The binder in this run covers a mostly β-stranded surface of the putative cytosolic iron-sulfur protein assembly protein CIAO1-like protein from Smittium culicis, here possibly a single domain. It is a 66-residue minibinder whose N-terminal strand pairs with a target strand, while its fourth helix lies across the neighbouring strands and loops. Structures and effects on binding alike come from a structure prediction model, so treat them as plausible guesses that nobody has measured.

Target sequence: MCKLTEIQVLTGHEGQVWKVRWNPAGDRLLSCSGDKSIRLWAPLNPSILKQIHSPPSRKDSGWTCLFNLDNAHKRAVRHVCFEPTSGQVFASASFDGTCAIWDQNYSKGS

Starting binder: MRLRFKMNLKEMKKMIKKNKDDLKKYFGDEAEEVLKMVDEDEEEEENLDEFYEKVLTFLIILTILQ

Structure prediction before any mutation:
């Protein structure tokens, strides 16, 4: 049985966090909350994902919030999930009776 | 970050039923399970997470396939 050790508390949500989801690559985390928001999290230093030996660093480990969609829905966001292949797209569902599809990449053609 | 679609639950179920052949082609037997969930709304609170996980995933794929 493996041991779980707390490495960081991701702060910012002001209500119950209903769901958290990893993207397929494991380098992004998606969260949804009763505060009607959706947050996307990423490592401060992406190189930690490669476990390449690097110079000692003082405080560059951990995760930070890349996006806060604080007006995504009119009520609590109940569920989120990533596209199962690339994670370029994610979906959300809310107690406001709707679901939404969001694109992380911008395209000039749309 | 850009919103591609927003729809209510009724519209979502209709979109999934309308594209059942594409979903079966893409997902195979797993599509049949989700189609049953959409057709019969026997929702227990314990099943809501599974329902949303599968249905939202199918909706994403339909959006990508266009």
């Amino acid at each position: 049985m493996c041991k779980l050790t707390e490495i960081q508390v991701l702060t910012g949500h002001e209500g119950q966090v209903w769901k958290v989801r990893w993207n397929p690559a494991g380098d992004r985390l998606l969260s949804c909350s009763g505060d009607k928001s959706i947050r996307l999290w990423a490592p401060l230093n992406p190189s930690i994902l490669k476990q390449i030996h690097s110079p000692p660093s003082r405080k560059d480990s951990g995760w930070t919030c890349l996006f806060n969609l604080d007006n995504a829905h009119k009520r609590a966001v109940r569920h989120v999930c990533f596209e199962p292949t690339s994670g370029q797209v994610f979906a959300s569902a809310s107690f406001d009776g709707t679901c939404a599809i969001w694109d992380q990449n911008y395209s000039k053609g749309s | 970050m850009r919103l591609r679609f927003k729809m209510n639950l009724k519209e979502m179920k209709k979109m999934i039923k309308k594209n059942k052949d594409d979903l079966k082609k893409y997902f195979g037997d797993e599509a049949e399970e989700v189609l049953k969930m959409v057709d019969e709304d026997e929702e227990e609170e314990e099943n809501l997470d599974e329902f949303y996980e599968k249905v939202l995933t199918f909706l994403i794929i339909l959006t990508i396939l266009q």

## Mutant 1: position 2

Changing the binder's Arg2 to His leaves predicted affinity about the same. This strand residue holds the target's Asp103 through a backbone hydrogen bond, which either side chain allows. His adds a contact with the target's Tyr106, to no evident benefit, and the starting design stays.

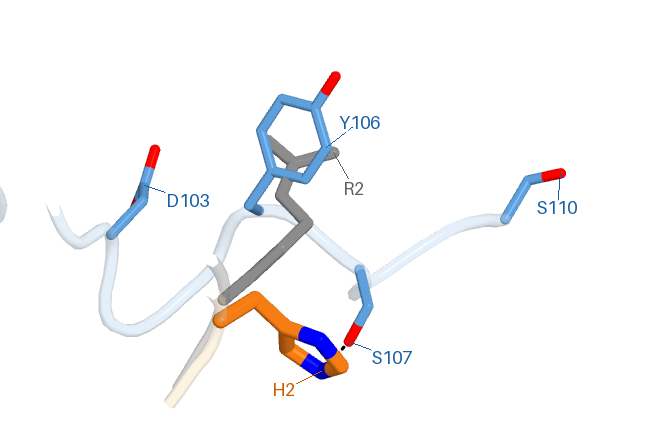
Arg2 to His near Asp103 and Tyr106, with the old side chain gray, the new one orange and target residues blue. In every panel, a dashed line is a polar contact in that particular model; only those that persist from model to model count as bonds in the text.

## Mutant 2: positions 3, 52 and 53

Leu3 to Ile, Tyr52 to Phe and Glu53 to Pro together are expected neither to help nor to hurt. In the strand, Ile3 keeps the target's Trp102 and adds Ala100. In the fourth helix, Phe52 still lies against the target's His79 and Ala93, trading Arg78 for Ser94, while Pro53 gives up a salt bridge to Arg21 and a hydrogen bond to His79. Gains and losses may cancel, and none of the substitutions is kept.

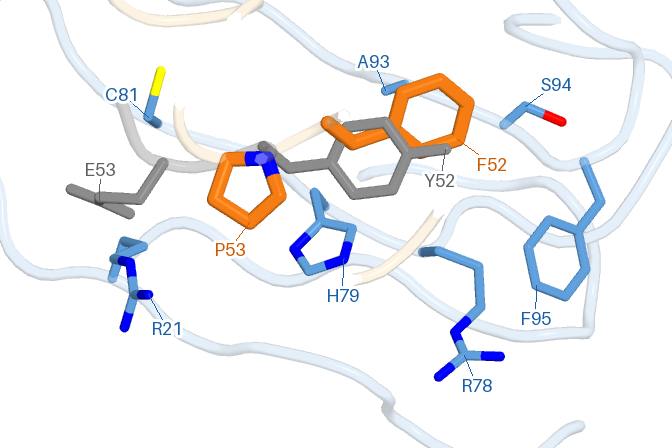
Tyr52 to Phe and Glu53 to Pro, with the target's Arg21, Arg78, His79 and Ala93.

## Mutant 3: position 64

With Ile64 to Val, the binder is about as likely to bind, by the model. Near the end of the fourth helix, the shorter side chain touches the target's Val89 instead of Glu83. It looks like an even exchange, and Ile stays.

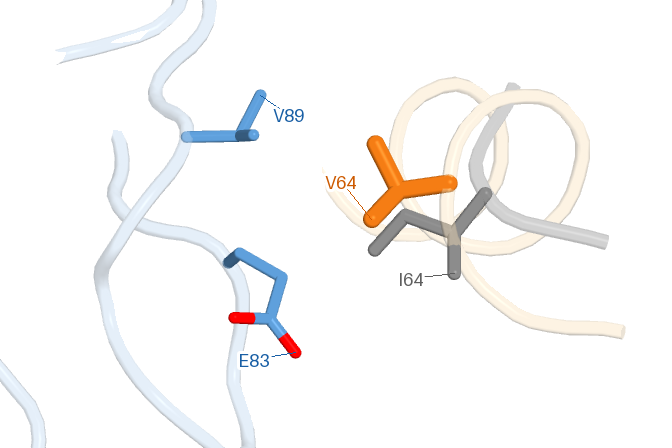
Ile64 to Val beside the target's Glu83 and Val89.

## Mutant 4: position 6

Lys6 to Arg makes no appreciable difference to predicted affinity. Both long, basic side chains reach from the binder's strand across the target's Thr98 and Ala100 to the backbone of Ala72. Arg adds a hydrogen bond to the target's His73, but is not adopted.

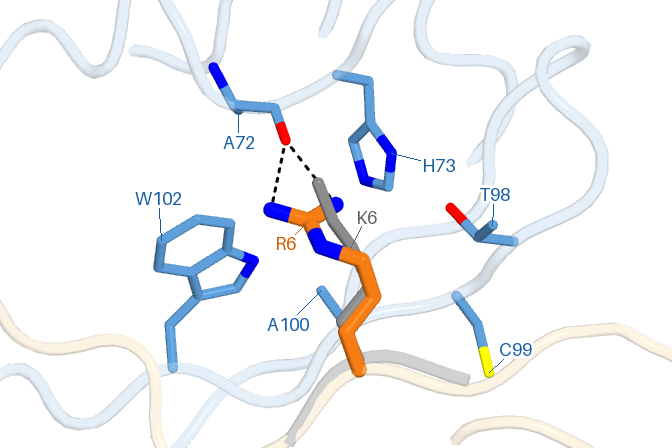
Lys6 to Arg with the target's Ala72, His73, Thr98 and Ala100.

## Mutant 5: positions 1, 2 and 60

Met1 to Ser, Arg2 to His and Ile60 to Val are together predicted to stabilize the complex. Met1 lay among the target's Leu40, Phe67, Leu69, Phe90 and Gln104, whereas Ser1 touches only Phe67. His2 keeps its backbone bond and now hydrogen-bonds to the target's Tyr106. In the fourth helix, Val60 retains the target's Glu83 and Ala91 but lets go of Cys81, Val89 and Phe90.

Smaller side chains may let the binder settle better, since its Asp49 gains a backbone hydrogen bond to the target's His79, though it loses a salt bridge to Lys19. His2 alone was neutral, but the credit cannot be assigned. All three substitutions enter the best design so far.

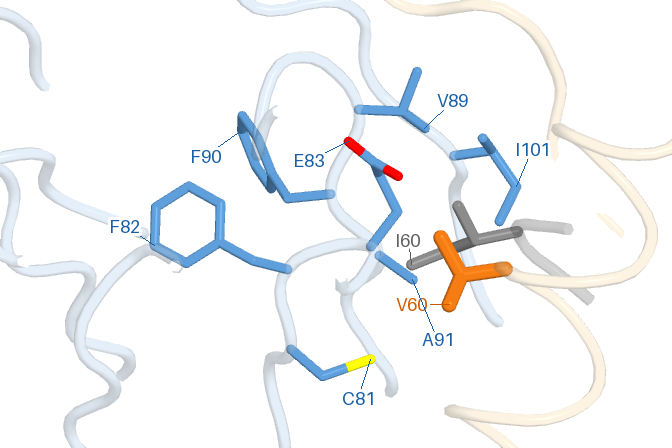
Ile60 to Val among the target's Cys81, Glu83, Val89, Phe90 and Ala91.

## Mutant 6: position 64 again

On this new background, Ile64 to Val is expected to enhance affinity. Val now reaches the target's Val89 without leaving Glu83, and the binder's Ser1 shifts from the target's Phe67 to Leu69. Position 60 is one helical turn away, so shortening it may have changed what fits here. Val64 is carried forward.

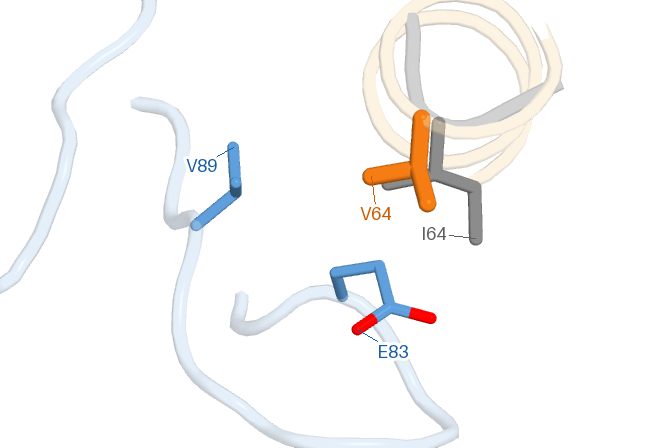
Ile64 to Val, drawn with the target's Glu83 and Val89.

## Mutant 7: position 4

Arg4 to Ile is expected to reduce affinity. The strand's backbone bond to the target's Ile101 survives, and Ile adds contacts with Val89 and Trp102, but the salt bridge to Asp103 goes. A long, polar side chain may suit this acidic neighbour better, and Arg stays.

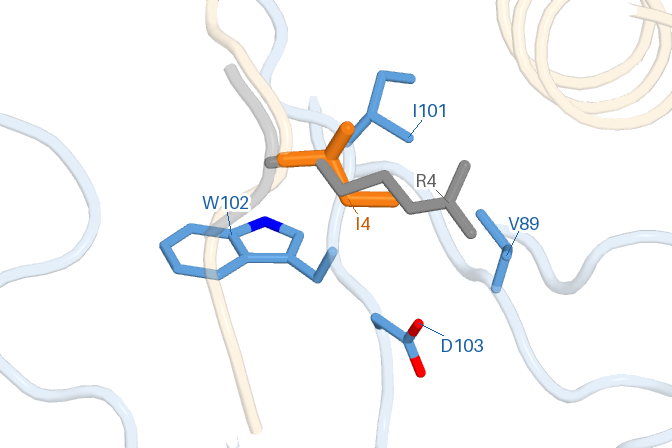
Arg4 to Ile with the target's Val89, Ile101, Trp102 and Asp103.

## Mutant 8: position 52

Predicted affinity falls with Tyr52 to Met. Tyr rests against the target's His79, Ala93 and Ser94 and hydrogen-bonds to the backbone of Ser94 and Thr98, while Met merely touches Ala93 and Thr98. Since Phe was tolerated in an earlier combination, the ring probably matters more than the hydroxyl. Tyr is retained.

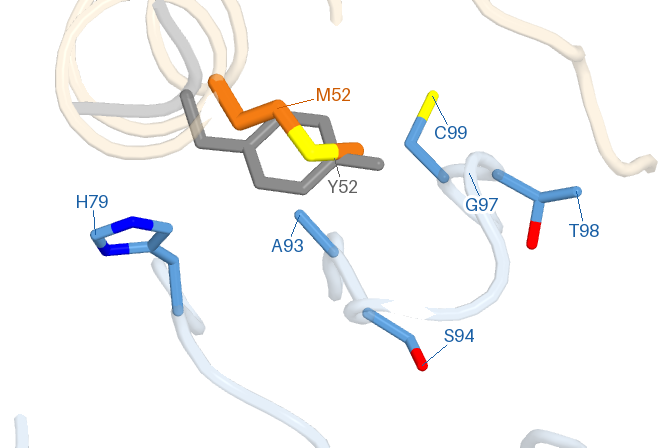
Tyr52 to Met near the target's His79, Ala93, Ser94 and Thr98.

## Mutant 9: positions 3, 49 and 53

Combining Leu3 to Val, Asp49 to Pro and Glu53 to Ala is expected to hurt. Val3 keeps the target's Trp102 but loses Ala100. Pro49 touches the target's Arg78 and Phe95, without Asp's salt bridge to Arg78 or hydrogen bonds to His79. Ala53 only grazes His79 and cannot pair with Lys19 as Glu did.

The binder's Glu45 picks up the target's Arg75 and Phe95, but stripping acids from a basic patch plausibly costs more. No single substitution can be blamed, and all are dropped.

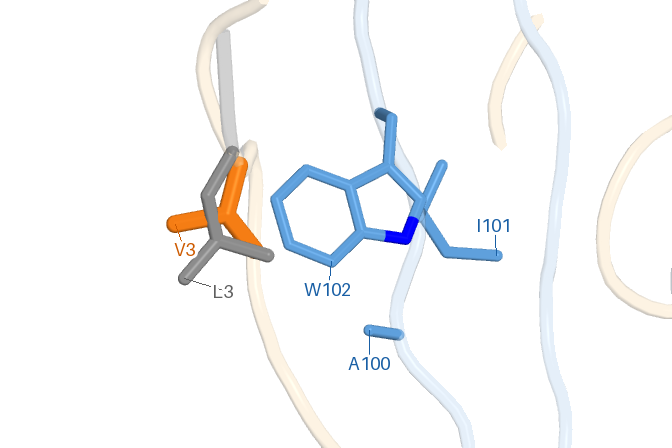
Leu3 to Val beside the target's Ala100 and Trp102.

## Mutant 10: position 49

Asp49 to Arg is predicted to destabilize the complex severely. The salt bridge to the target's Arg78 and the hydrogen bonds to His79 vanish, and a positive charge now sits next to Arg78. Attraction has presumably become repulsion, so Asp stays.

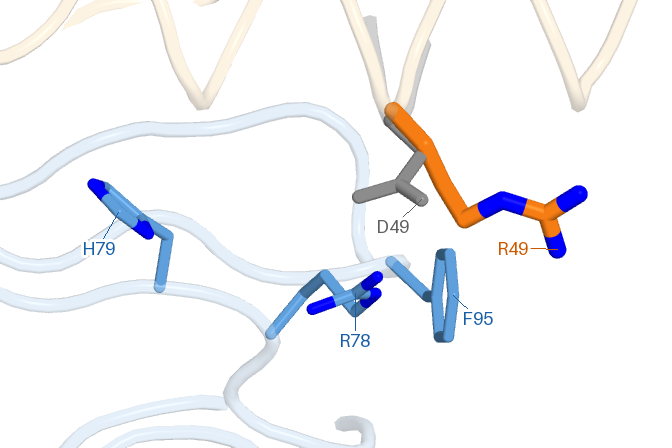
Asp49 to Arg with the target's Arg78, His79 and Phe95.

## Mutant 11: position 55

Val55 to Thr makes the binder far more likely to bind, by the model. Neither side chain at this fourth-helix position touches the target consistently, so direct contacts do not explain the gain. The binder's strand does sit closer, with Arg4 reaching the target's Trp102, Lys6 reaching Thr98 and Met7 reaching Ile101, while Asp49 keeps its salt bridge but lies less snugly against Arg78. The effect may run through the binder's own fold. This becomes the best design so far.

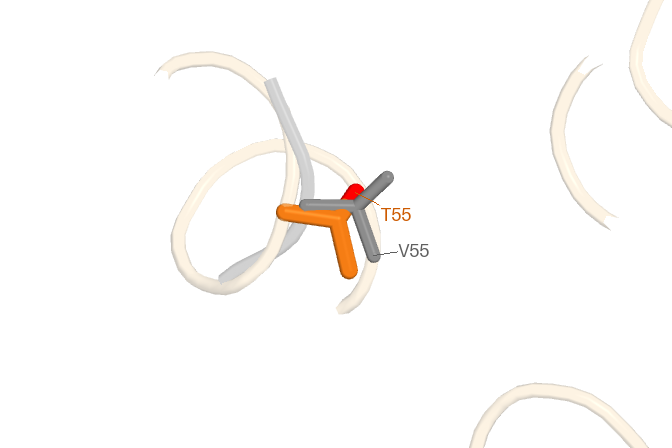
Val55 to Thr, with no target residue close enough to draw.

## Mutant 12: position 9

Leu9 to Val is expected to lower affinity. This first-helix residue keeps its backbone hydrogen bond to the target's Gly97, but the binder's Arg4, Lys6 and Glu45 slip off the target's Trp102, Thr98 and Phe95, respectively. A β-branched residue is less comfortable in a helix and might disturb the adjoining strand. Leu remains.

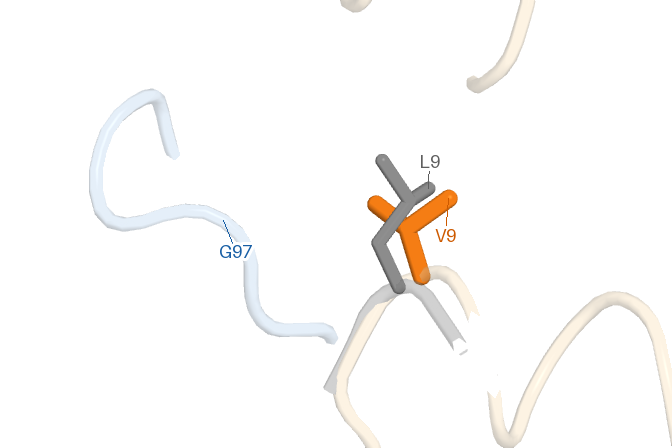
Leu9 to Val next to the target's Gly97.

## Mutant 13: position 6 again

Predicted affinity holds steady when Lys6 to Arg is tried on the current design. Arg keeps the target's Thr98 and Ala100 and adds a hydrogen bond to the backbone of Ala72, while the binder's Arg4 and Met7 lose Trp102 and Ile101, respectively. Either basic residue seems to serve, and Lys stays.

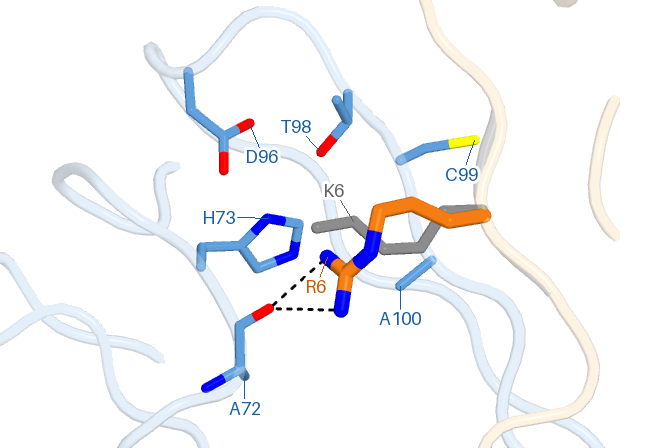
Lys6 to Arg near the target's Ala72, Thr98 and Ala100.

## Mutant 14: positions 4, 5 and 6

Arg4 to Ile, Phe5 to Lys and Lys6 to Arg together leave the predicted stability of the complex essentially unchanged. Ile4 adds the target's Val89, Lys5 loses Phe's side-chain contact with Ile101, and Arg6 exchanges Ala100 for a hydrogen bond to the backbone of Ala72. The backbone bonds to Ile101 persist, which may be why the strand tolerates so much. The set is not kept.

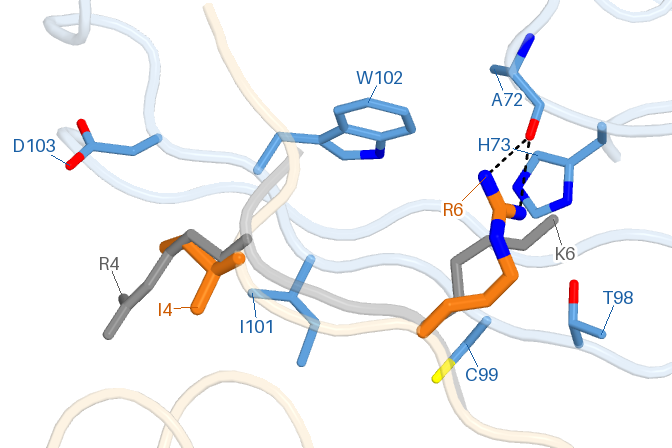
Arg4 to Ile and Lys6 to Arg, with the target's Ala72, Thr98, Ile101 and Asp103.

## Mutant 15: position 45

With Glu45 to Asn, predicted affinity falls sharply. From the fourth helix, Glu forms a salt bridge with the target's Arg75 and leans against Phe95. The shorter, neutral Asn holds neither, and the binder's strand also loses side-chain contacts. Charge and reach both appear to count, so Glu is kept.

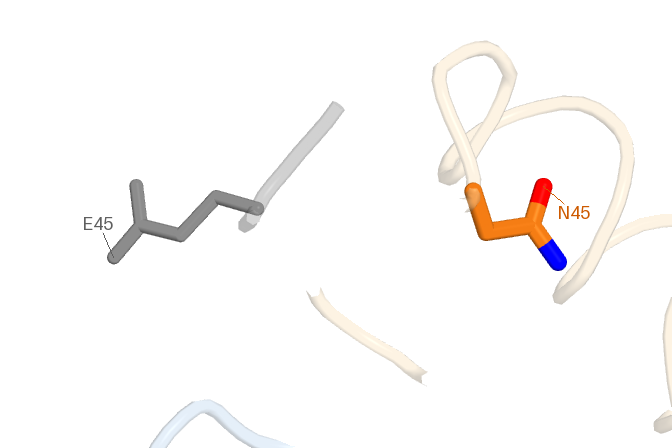
Glu45 to Asn, with the old binder laid onto the new pose and no target residue close enough to draw.

## Mutant 16: position 4 again

Arg4 to Ile, alone on the current design, is expected to hurt. Ile again adds the target's Val89, but the binder's Lys6 and Glu45 lose Thr98 and Phe95, respectively. Arg4 has no salt bridge in this background, so that bond cannot be the whole explanation. Ile was tolerated when positions 5 and 6 changed too, suggesting that its cost depends on its neighbours. Arg stays.

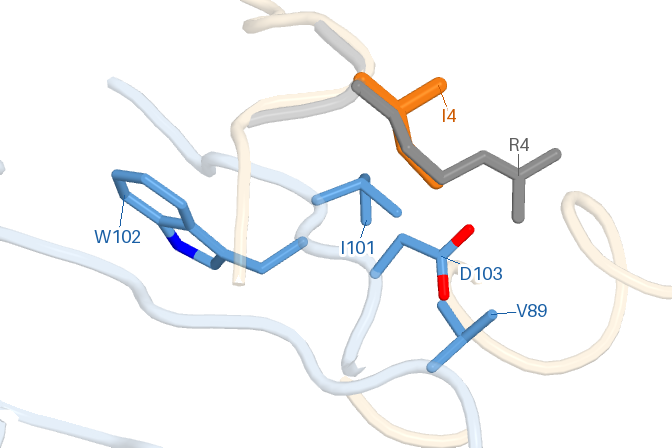
Arg4 to Ile against the target's Val89, Ile101, Trp102 and Asp103.

## Mutant 17: position 52 again

Tyr52 to Gln leaves the binder less likely to bind, by the model. Gln preserves the hydrogen bonds to the backbone of the target's Ser94 and Thr98, yet no longer lies against His79 or Ser94. As with Met, the missing ring is the likely cause, and Tyr remains.

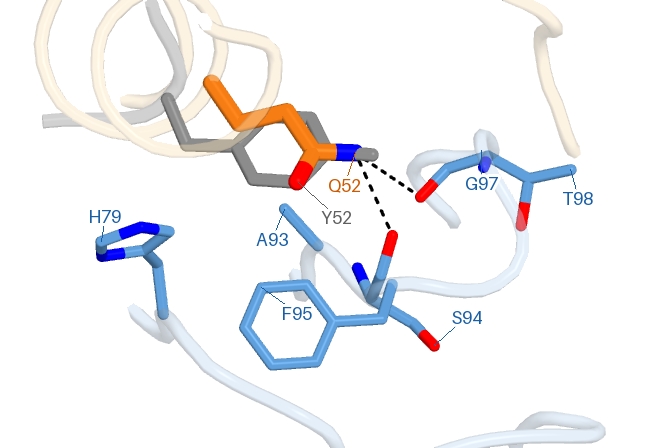
Tyr52 to Gln with the target's His79, Ala93, Ser94 and Thr98.

## Mutant 18: position 56

Leu56 to Tyr is expected to reduce affinity greatly. Leu sits at the centre of the helical interface, among the target's His79, Val80, Cys81, Ala91, Ser92, Ala93 and Cys99. Tyr finds a hydrogen bond to the target's Arg21 but abandons Ala91 through Ala93 and Cys99. The ring is probably too large for this pocket, and Leu is retained.

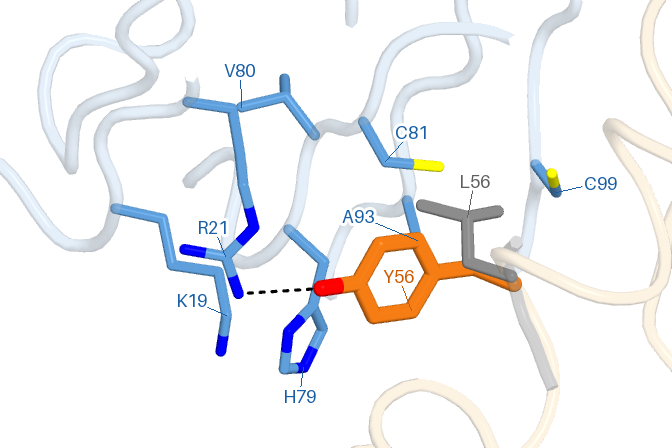
Leu56 to Tyr near the target's Arg21, His79, Cys81, Ala93 and Cys99.

## Mutant 19: position 57

Thr57 to Glu has little effect on predicted affinity. Both side chains rest against the target's loop residue Pro84, and the added charge finds no partner. Thr stays.

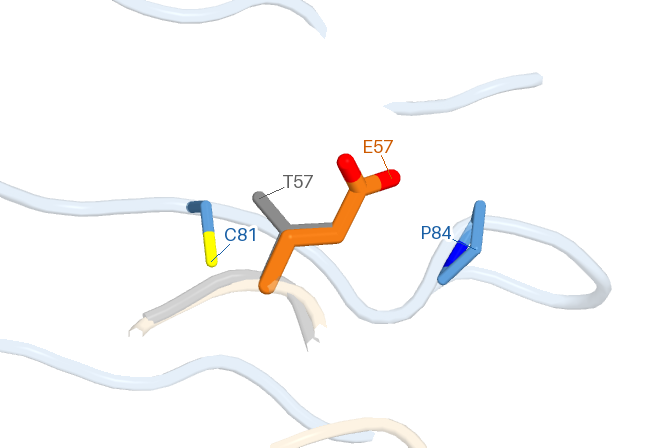
Thr57 to Glu beside the target's Cys81 and Pro84.

## What this target wants from a binder

The best design overall is mutant 11, carrying Met1 to Ser, Arg2 to His, Val55 to Thr, Ile60 to Val and Ile64 to Val. Its interface is modelled with confidence, and it is predicted to be far more likely to bind than the starting design.

Final binder: SHLRFKMNLKEMKKMIKKNKDDLKKYFGDEAEEVLKMVDEDEEEEENLDEFYEKTLTFLVILTVLQ

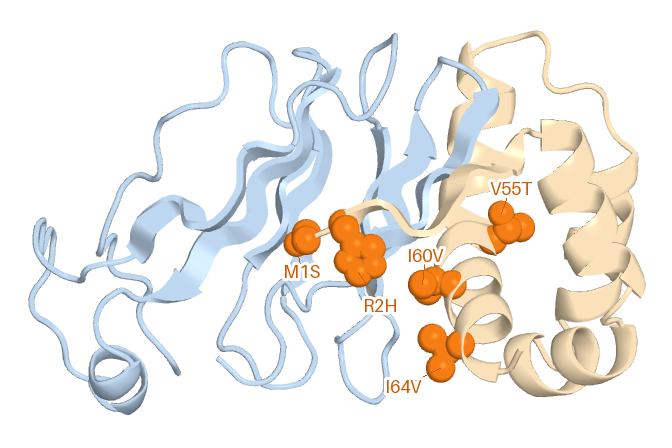
The final complex, with the target pale blue, the binder pale orange and side chains that differ from the start as orange spheres.

The predictions favor a binder strand, running from position 2 to 7, that pairs with the target's Cys99, Ile101 and Asp103. Its side chains have some freedom: Lys or Arg serves at 6, although Arg is safer than Ile at 4. Just beyond it, Leu is preferred to Val at 9.

The fourth helix is more demanding. The model favors acids at binder positions 45 and 49, facing the target's Arg75 and Arg78, an aromatic ring at 52 against His79, and Leu at 56 in the pocket around Ala91 and Cys99. The binder's Glu53 pairs with the target's Lys19, but was never changed alone. Compact Val residues at 60 and 64 go well together near the target's Val89, and Thr is strongly favored over Val at 55 despite making no steady contact.

Above all, the predictions argue against a positive charge at binder position 49, a short neutral residue at 45 and a bulky ring at 56, and to a lesser degree against giving up the ring at 52.